The target is a nuclear transport factor 2 family protein from Streptomyces.

Target sequence: MVLHSADGLAVHRDAETSVVVLEYAVHGRAVHTGRAYDNHFVSVITVKDRRVTHWRDYLDPVAVFRAIGWPTEHRQPNRCCRN

Starting minibinder: GKIIKFKIKFSKFKELLKELKKVKKILKKAGGSTSNIDFMINMLERFEKEEEYNADVAAALLMMMIRLLPPGFSMEVDFDDEKDAYYLYIEVEV

Here is the predicted structure of the unmutated complex.
């Protein structure tokens, strides 16, 4: 994926645990298919001493599959070759 | 191709934005791609329009921006506790 923009930023912070939660949309293209890629992320991030020590992403995997062209059902020679 | 190296010290996103605009000019003159720098500038312009973020939020946003970049630059960020400042290191082959 090559991204060209991000937007829709929402920032949530828990001061007691030093956890930051970011919500944001990303927009770009899947290089090998040329298809548009649009997704939404929730990133749960732990920060200690101005440094990120843990990063966890949640996203829509259907958007990824759609952009990369998986599954490639219209090209079903794979079923013919598995025999 | 030659490698151009940048070392950027900043404490606020406004300072980083100003320095990245200088990097963009240098890369243009050297014939290098500015697409990753343009992405960072666009994101920072959105961040600059908001009130000053606390330290934890700022660290998270900086890392988000770096993680969203496509391949094409070598980038590393470090925080210097004694100087209370970030250093962004960029290497570009032109």
């Amino acid at each position: 994926m090559v991204l060209h923009s991000a937007d829709g930023l929402a920032v949530h912070r828990d001061a007691e645990t030093s956890v930051v939660v970011l919500e944001y949309a990303v927009h770009g293209r899947a290089v090998h298919t040329g298809r548009a890629y649009d997704n939404h992320f929730v990133s749960v991030i732990t920060v200690k001493d101005r440094r990120v020590t843990h990063w966890r992403d949640y996203l829509d995997p259907v958007a990824v599959f759609r952009a990369i062209g998986w599954p490639t059902e219209h090209r079903q020679p794979n079923r013919c070759c598995r025999n | 191709g030659k490698i151009i190296k940048f070392k950027i010290k900043f404490s606020k996103f406004k300072e980083l934005l100003k320095e990245l605009k200088k990097v963009k000019k240098i890369l243009k003159k050297a014939g290098g791609s500015t697409s990753n720098i343009d992405f960072m500038i666009n994101m920072l312009e959105r961040f600059e329009k908001e009130e000053e973020y606390n330290a934890d939020v700022a660290a998270a946003l900086l890392m988000m921006m770096i993680r969203l970049l496509p391949p094409g630059f070598s980038m590393e960020v470090d925080f210097d506790d004694e100087k209370d400042a970030y250093y962004l290191y960029i290497e570009v082959e032109v």

All structures and binding outcomes here come from computer prediction, and none is measured in the lab.

Claim: the F47W/Y86E variant is predicted to bind better than the starting design. Agree or disagree?

Result: Disagree; it is predicted to bind far worse. On binder helix 2, W47 keeps the contact with target L9 and adds V11. On binder strand 3, E86 forms a salt bridge with target R50, which tyrosine only grazed. Binder D81, however, loses its bridge to target R51, so new contacts need not mean a net gain.

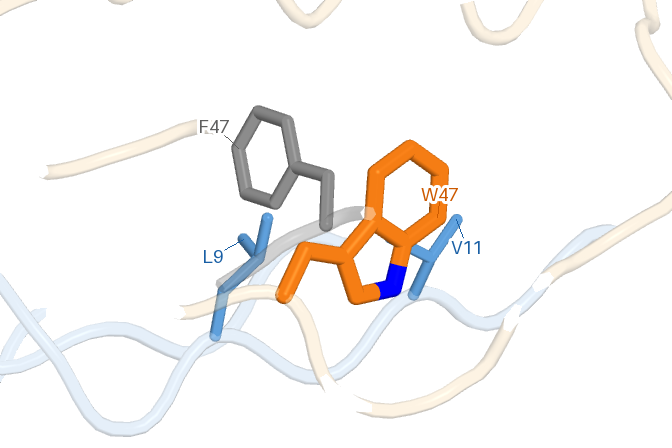
F47W beside target L9 and V11, with the old side chain gray, the new one orange and target residues blue. Here and below, any dashes link polar atoms that lie close in one sampled model; only those that persist from model to model count as bonds in the text.

Is R46Y/F47Y/L68F/P70K a predicted improvement over the starting design?

Result: No, it is a large step backward. Binder Y47 trades target L9 for V11, Y46 hardly engages, and F68 meets the same partners as leucine. In the loop, K70 gives up proline's contact with target V2. Binder F39 also loses target H4, and N54 its hydrogen bond to target R13, which suggests a cost spread across the interface.

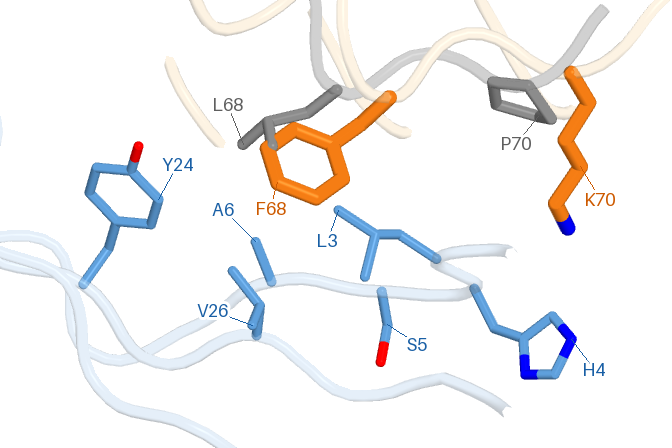
L68F and P70K near target L3, H4, Y24 and V26.

Is M64A/L68H expected to enhance or reduce affinity?

Result: It is expected to reduce it greatly. On binder helix 3, M64 lies against target L9, L22, Y24 and W55, whereas alanine reaches only Y24. Binder H68 gains a hydrogen bond to that tyrosine, and the binder shifts position. One polar bond probably cannot replace so much nonpolar packing.

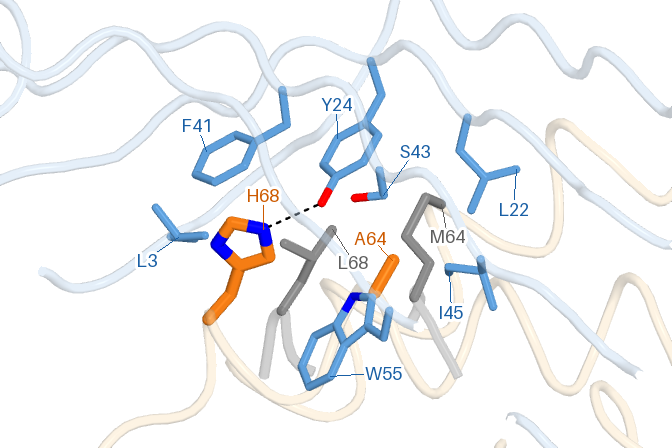
M64A and L68H among target L3, L22, Y24, F41 and W55.

Claim: M64Q/L68V has higher predicted affinity than the starting design. Agree or disagree?

Result: Disagree; its predicted affinity is far lower. The binder cannot be placed reliably, so its new contacts are unknown. A polar glutamine and a shorter valine may be a poor match for the greasy surface around target L3, L22 and Y24.

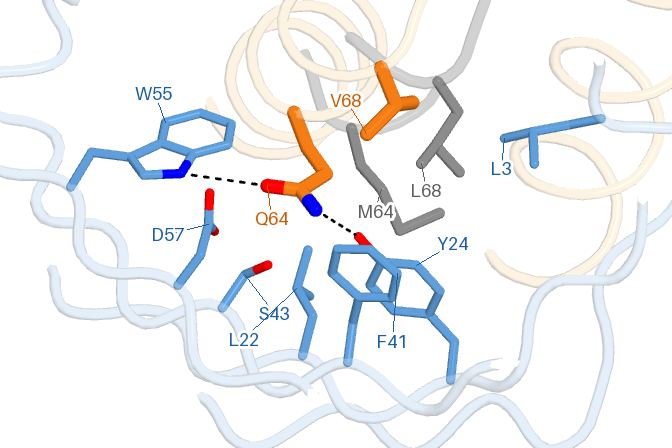
M64Q and L68V with target L3, L22, Y24 and W55.

Does F47Y/A59L/L61Y/M64W improve on the starting design's modelled binding?

Result: No, it falls far behind. Binder L59 spreads from target R50 to R51 and V52, and W64 hydrogen-bonds to target Y24. But binder positions 47 and 64 lose target L9, Y61 loses target L22, and L68 leaves target Y24. The added bulk may keep helix 3 from seating well.

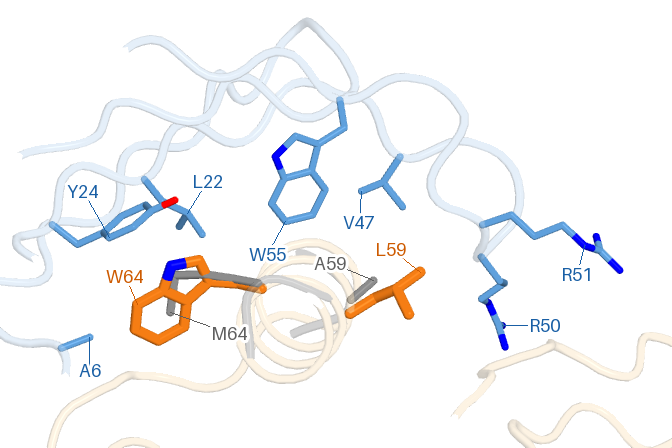
M64W and A59L near target L22, Y24, R50, R51 and W55.

Is R46Q/M63G expected to be affinity-enhancing or affinity-reducing?

Result: It is expected to be enhancing, and this variant becomes the best design so far. On binder helix 2, R46 only brushed target A6 and D7, while Q46 hydrogen-bonds to the A6 backbone. Binder F39 also gains A6. On helix 3, G63 gives up methionine's packing against target V52 and W55. Glutamine's amide plausibly suits the exposed backbone, but neither substitution is tested alone.

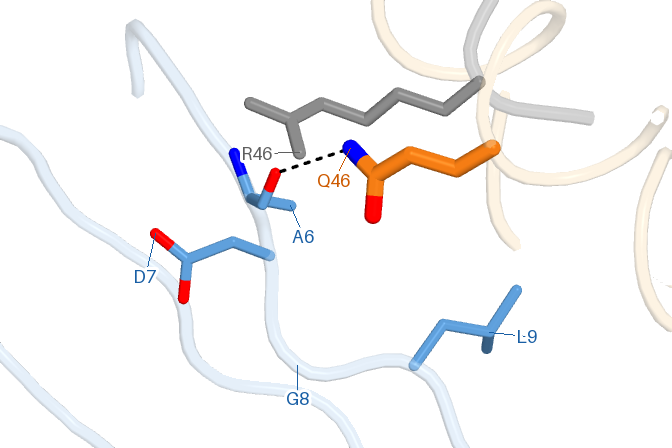
R46Q beside target A6, D7, G8 and L9.

Claim: adding A55K/M64V to the best design so far strengthens predicted binding. Agree or disagree?

Result: Disagree; predicted binding weakens. Binder K55 rests against target R50 as alanine did, and V64 keeps target L22 and Y24 but loses L9. Valine's shorter reach or lysine's positive charge beside an arginine could be responsible in this setting.

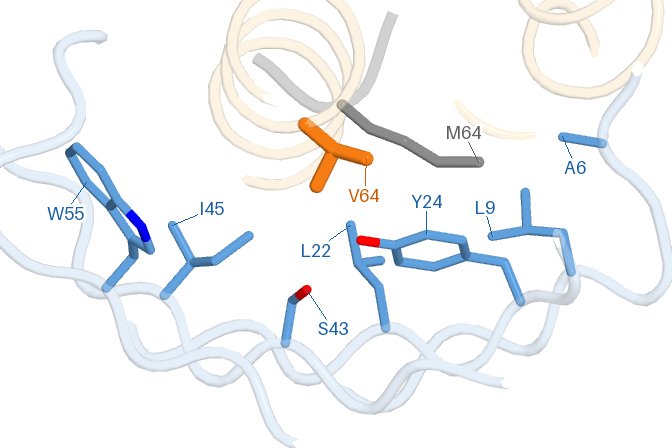
M64V among target L9, L22, Y24 and W55.

Is F39Y/R67K a computed improvement over the best design so far?

Result: No, it is a step backward. On binder helix 2, Y39 still covers target L3, H4 and S5 but loses A6. On helix 3, K67 preserves arginine's contact with target W55 and its salt bridge to target D57. Such small differences do not clearly explain the decline.

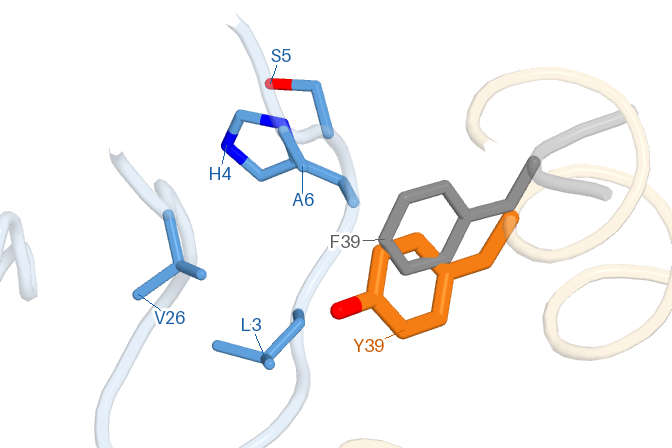
F39Y beside target L3, H4, S5, A6 and V26.

Should F39W/D56E/A59P/R67W be expected to raise or lower affinity?

Result: It is expected to lower it. Binder E56 loses aspartate's salt bridge to target R13, and W67 holds neither target W55 nor D57. Binder W39 slips off target L3. P59 adds target R51, though proline may strain helix 3. The broken charge pairs are a plausible part of the cost.

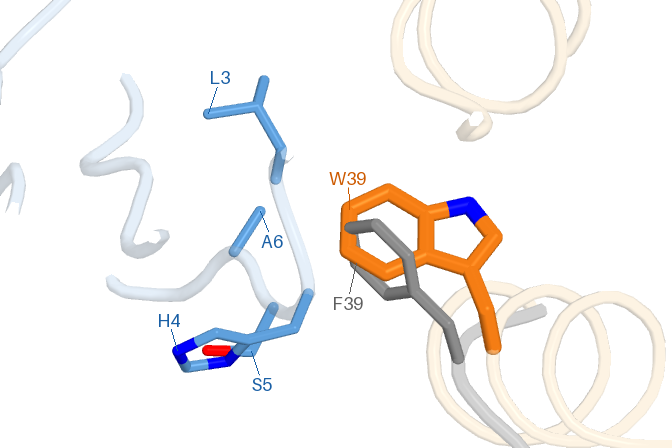
F39W beside target L3, H4, S5 and A6.

Claim: E50L/L68A is modelled as a better binder than the best design so far. Agree or disagree?

Result: Disagree; it is modelled as worse. On binder helix 2, L50 keeps target V11 and adds L9. Binder A68, however, loses leucine's close fit against target L3, Y24 and V26. Alanine is probably too small to cover this nonpolar patch.

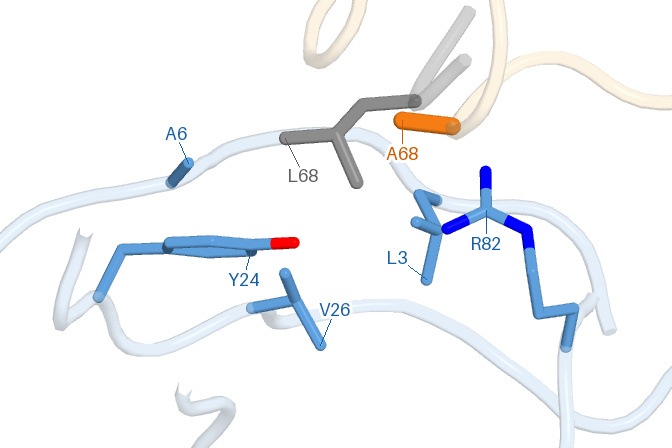
L68A near target L3, Y24 and V26.

Does N42S/F47A/A55K/M64V improve predicted binding over the best design so far?

Result: Yes, and all four substitutions are carried forward with R46Q/M63G. Where binder N42 only skimmed target A6, S42 hydrogen-bonds to its backbone and touches S5. Binder S35 and F39 gain hydrogen bonds to the backbone of target L3 and H4, respectively. Meanwhile, binder A47 nearly lets go of target L9, V64 keeps only target Y24, and K55 sits near the like charge of target R50.

Since A55K/M64V fared worse without it, N42S/F47A makes the difference here. The smaller side chains may let helix 2 settle along the target strand.

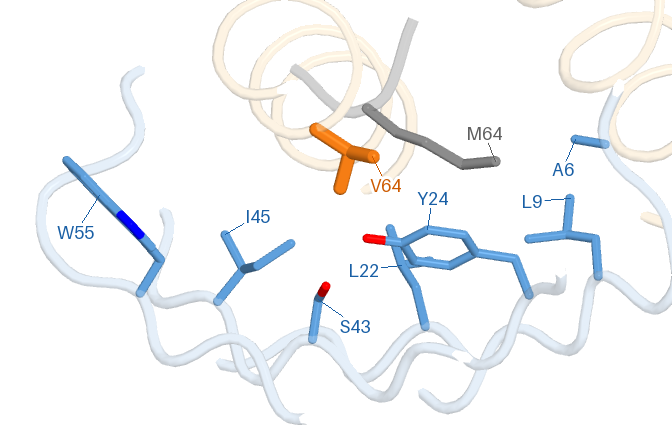
M64V with target A6, L9, L22, Y24 and W55.

Is V57Y/Y86E expected to enhance or reduce the affinity of this new best design?

Result: It is expected to reduce it. On binder helix 3, Y57 keeps target V11 and adds L22. But binder E86 loses tyrosine's packing and backbone hydrogen bond with target R50, and binder D56 loses its salt bridge to the same arginine. A looser hold on R50 may outweigh the gain.

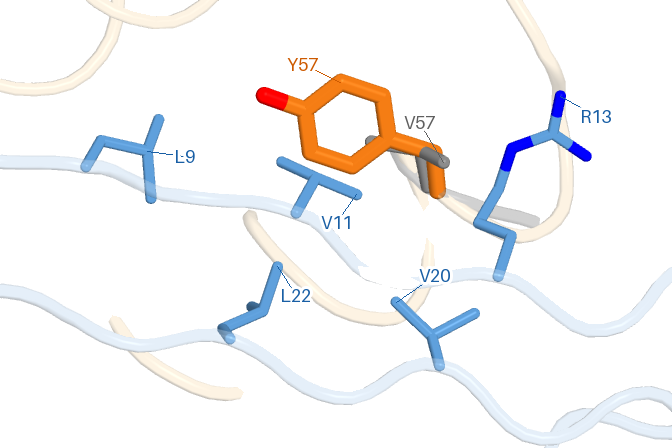
V57Y among target V11, R13, V20 and L22.

Claim: F39K/K55E/V64T/R67L beats the best design so far in computed binding. Agree or disagree?

Result: Disagree; it computes as far worse. Binder K39 stays by target H4 and S5 but loses L3, A6 and V26, and binder S35, S42 and Q46 lose hydrogen bonds to the target backbone. Binder L67 cannot pair with target D57. E55 removes the like charge near target R50 but finds no lasting partner, while T64 adds target W55. The weakened helix 2 contacts and lost salt bridge probably both matter.

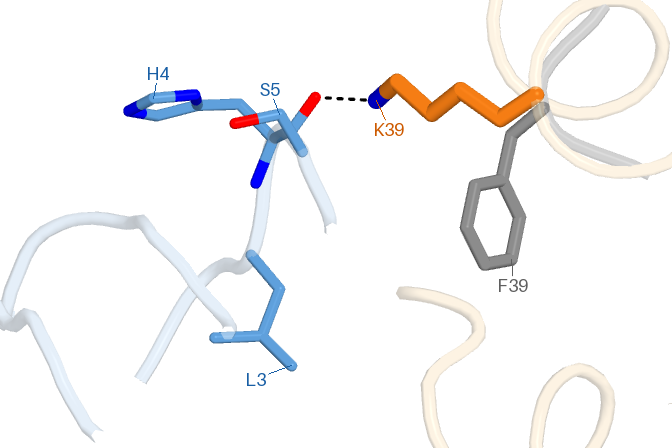
F39K beside target L3, H4 and S5.

Is F39D/M43I/Q46R/A59I a predicted improvement over the best design so far?

Result: No, it is a major setback. Binder D39 touches only target S5, I43 loses methionine's hold on target A6, L9 and Y24, and R46 lacks glutamine's hydrogen bonds to the backbone of target A6, G8 and L9. Binder I59 adds target R50, apparently too little to offset the losses along helix 2.

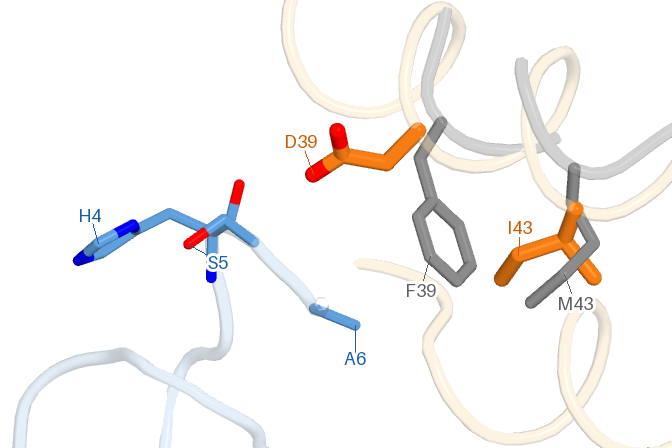
F39D and M43I near target H4, S5 and A6.

Is D38S/F39W/N54G/A60Q expected to strengthen or weaken binding?

Result: It is expected to weaken it sharply. Binder W39 loses target A6 and V26, G54 loses target R13, and S38 drops a marginal contact with target H4. Binder Q60 keeps target I45 but trades V20 for V47. A longer, polar side chain may fit poorly in alanine's nonpolar niche, though its effect is not isolated.

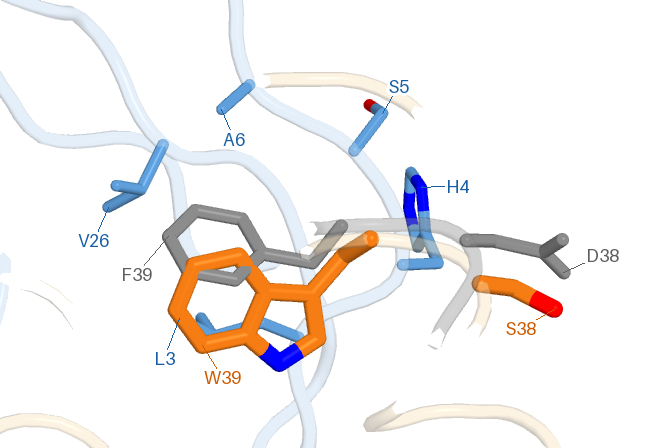
F39W and D38S near target L3, H4, S5, A6 and V26.

Claim: F39M/D56V/L61V/F79E is predicted to bind more tightly than the best design so far. Agree or disagree?

Result: Disagree; it is predicted to bind less tightly. Binder M39 keeps phenylalanine's partners except target V26, and V61 loses target L9. Binder V56 gives up the salt bridge to target R50, while E79, on strand 2, exchanges packing against R50 for a bridge to target R51. The new charge pair seems not to repay these losses.

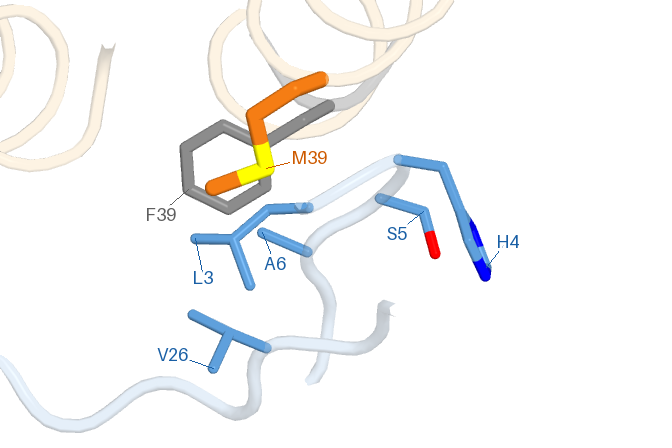
F39M beside target L3, H4, S5, A6 and V26.

Does K55L/F79Y improve modelled binding over the best design so far?

Result: No, it is a step backward. Both binder positions still lie against target R50, and leucine removes the like charge. Elsewhere, binder Y86 loses its packing against R50 and E51 leaves target V11. The contacts at the substituted positions offer no clear explanation.

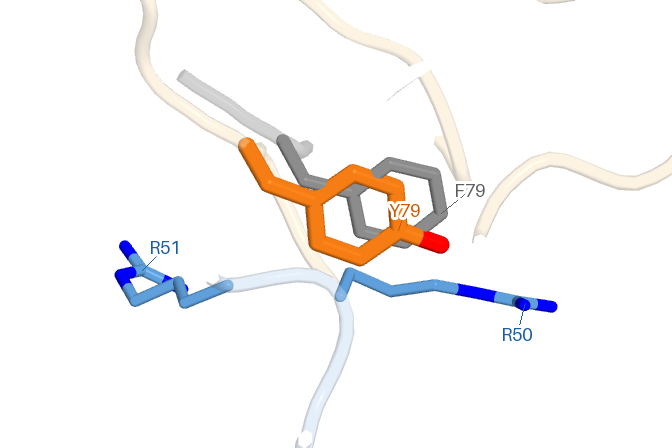
F79Y beside target R50 and R51.

The best design overall carries N42S/R46Q/F47A/A55K/M63G/V64 in place of M64, and it is predicted to bind far better than the start, with a confidently modelled interface.

Final sequence: GKIIKFKIKFSKFKELLKELKKVKKILKKAGGSTSNIDFMISMLEQAEKEEEYNKDVAAALLGVMIRLLPPGFSMEVDFDDEKDAYYLYIEVEV

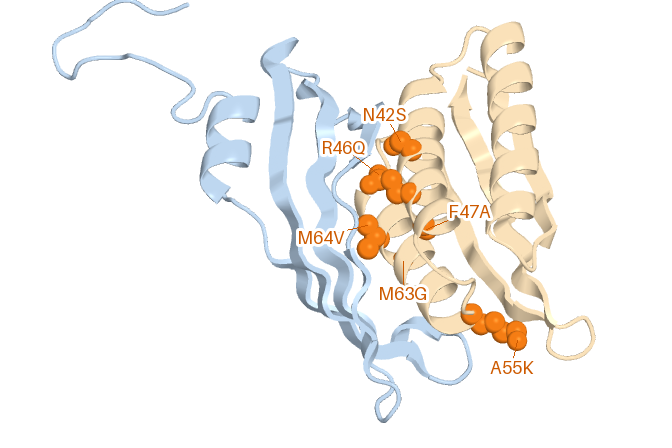
The final complex, with the target pale blue, the binder pale orange and side chains that differ from the start as orange spheres.

What does this target want from a binder?

Every variant changes several residues, so preferences at single positions are inferences. The predictions favor a helix 2 that lies close along target L3 to L9 and hydrogen-bonds to the backbone there. On the binder, that means phenylalanine at 39 and methionine at 43 for packing, neutral polar side chains at 35, 42 and 46, and a small residue at 47 alongside S42.

On binder helix 3, they favor a compact A60 against target V20 and I45, with leucines at 61 and 68 covering the nonpolar surface. Position 64 is best kept nonpolar and moderate in size near target Y24, with valine succeeding only in the company of N42S/F47A. Around this core, they favor salt bridges from binder R67 to target D57 and from binder D56 to target R50, with the rings of binder F79 and Y86 against that arginine.

The predictions disfavor variants that replace binder F39, especially with a charged residue, substitute L68, put polar residues at 64, crowd helix 3 with large aromatics, or swap the rings at 79 and 86 for glutamate.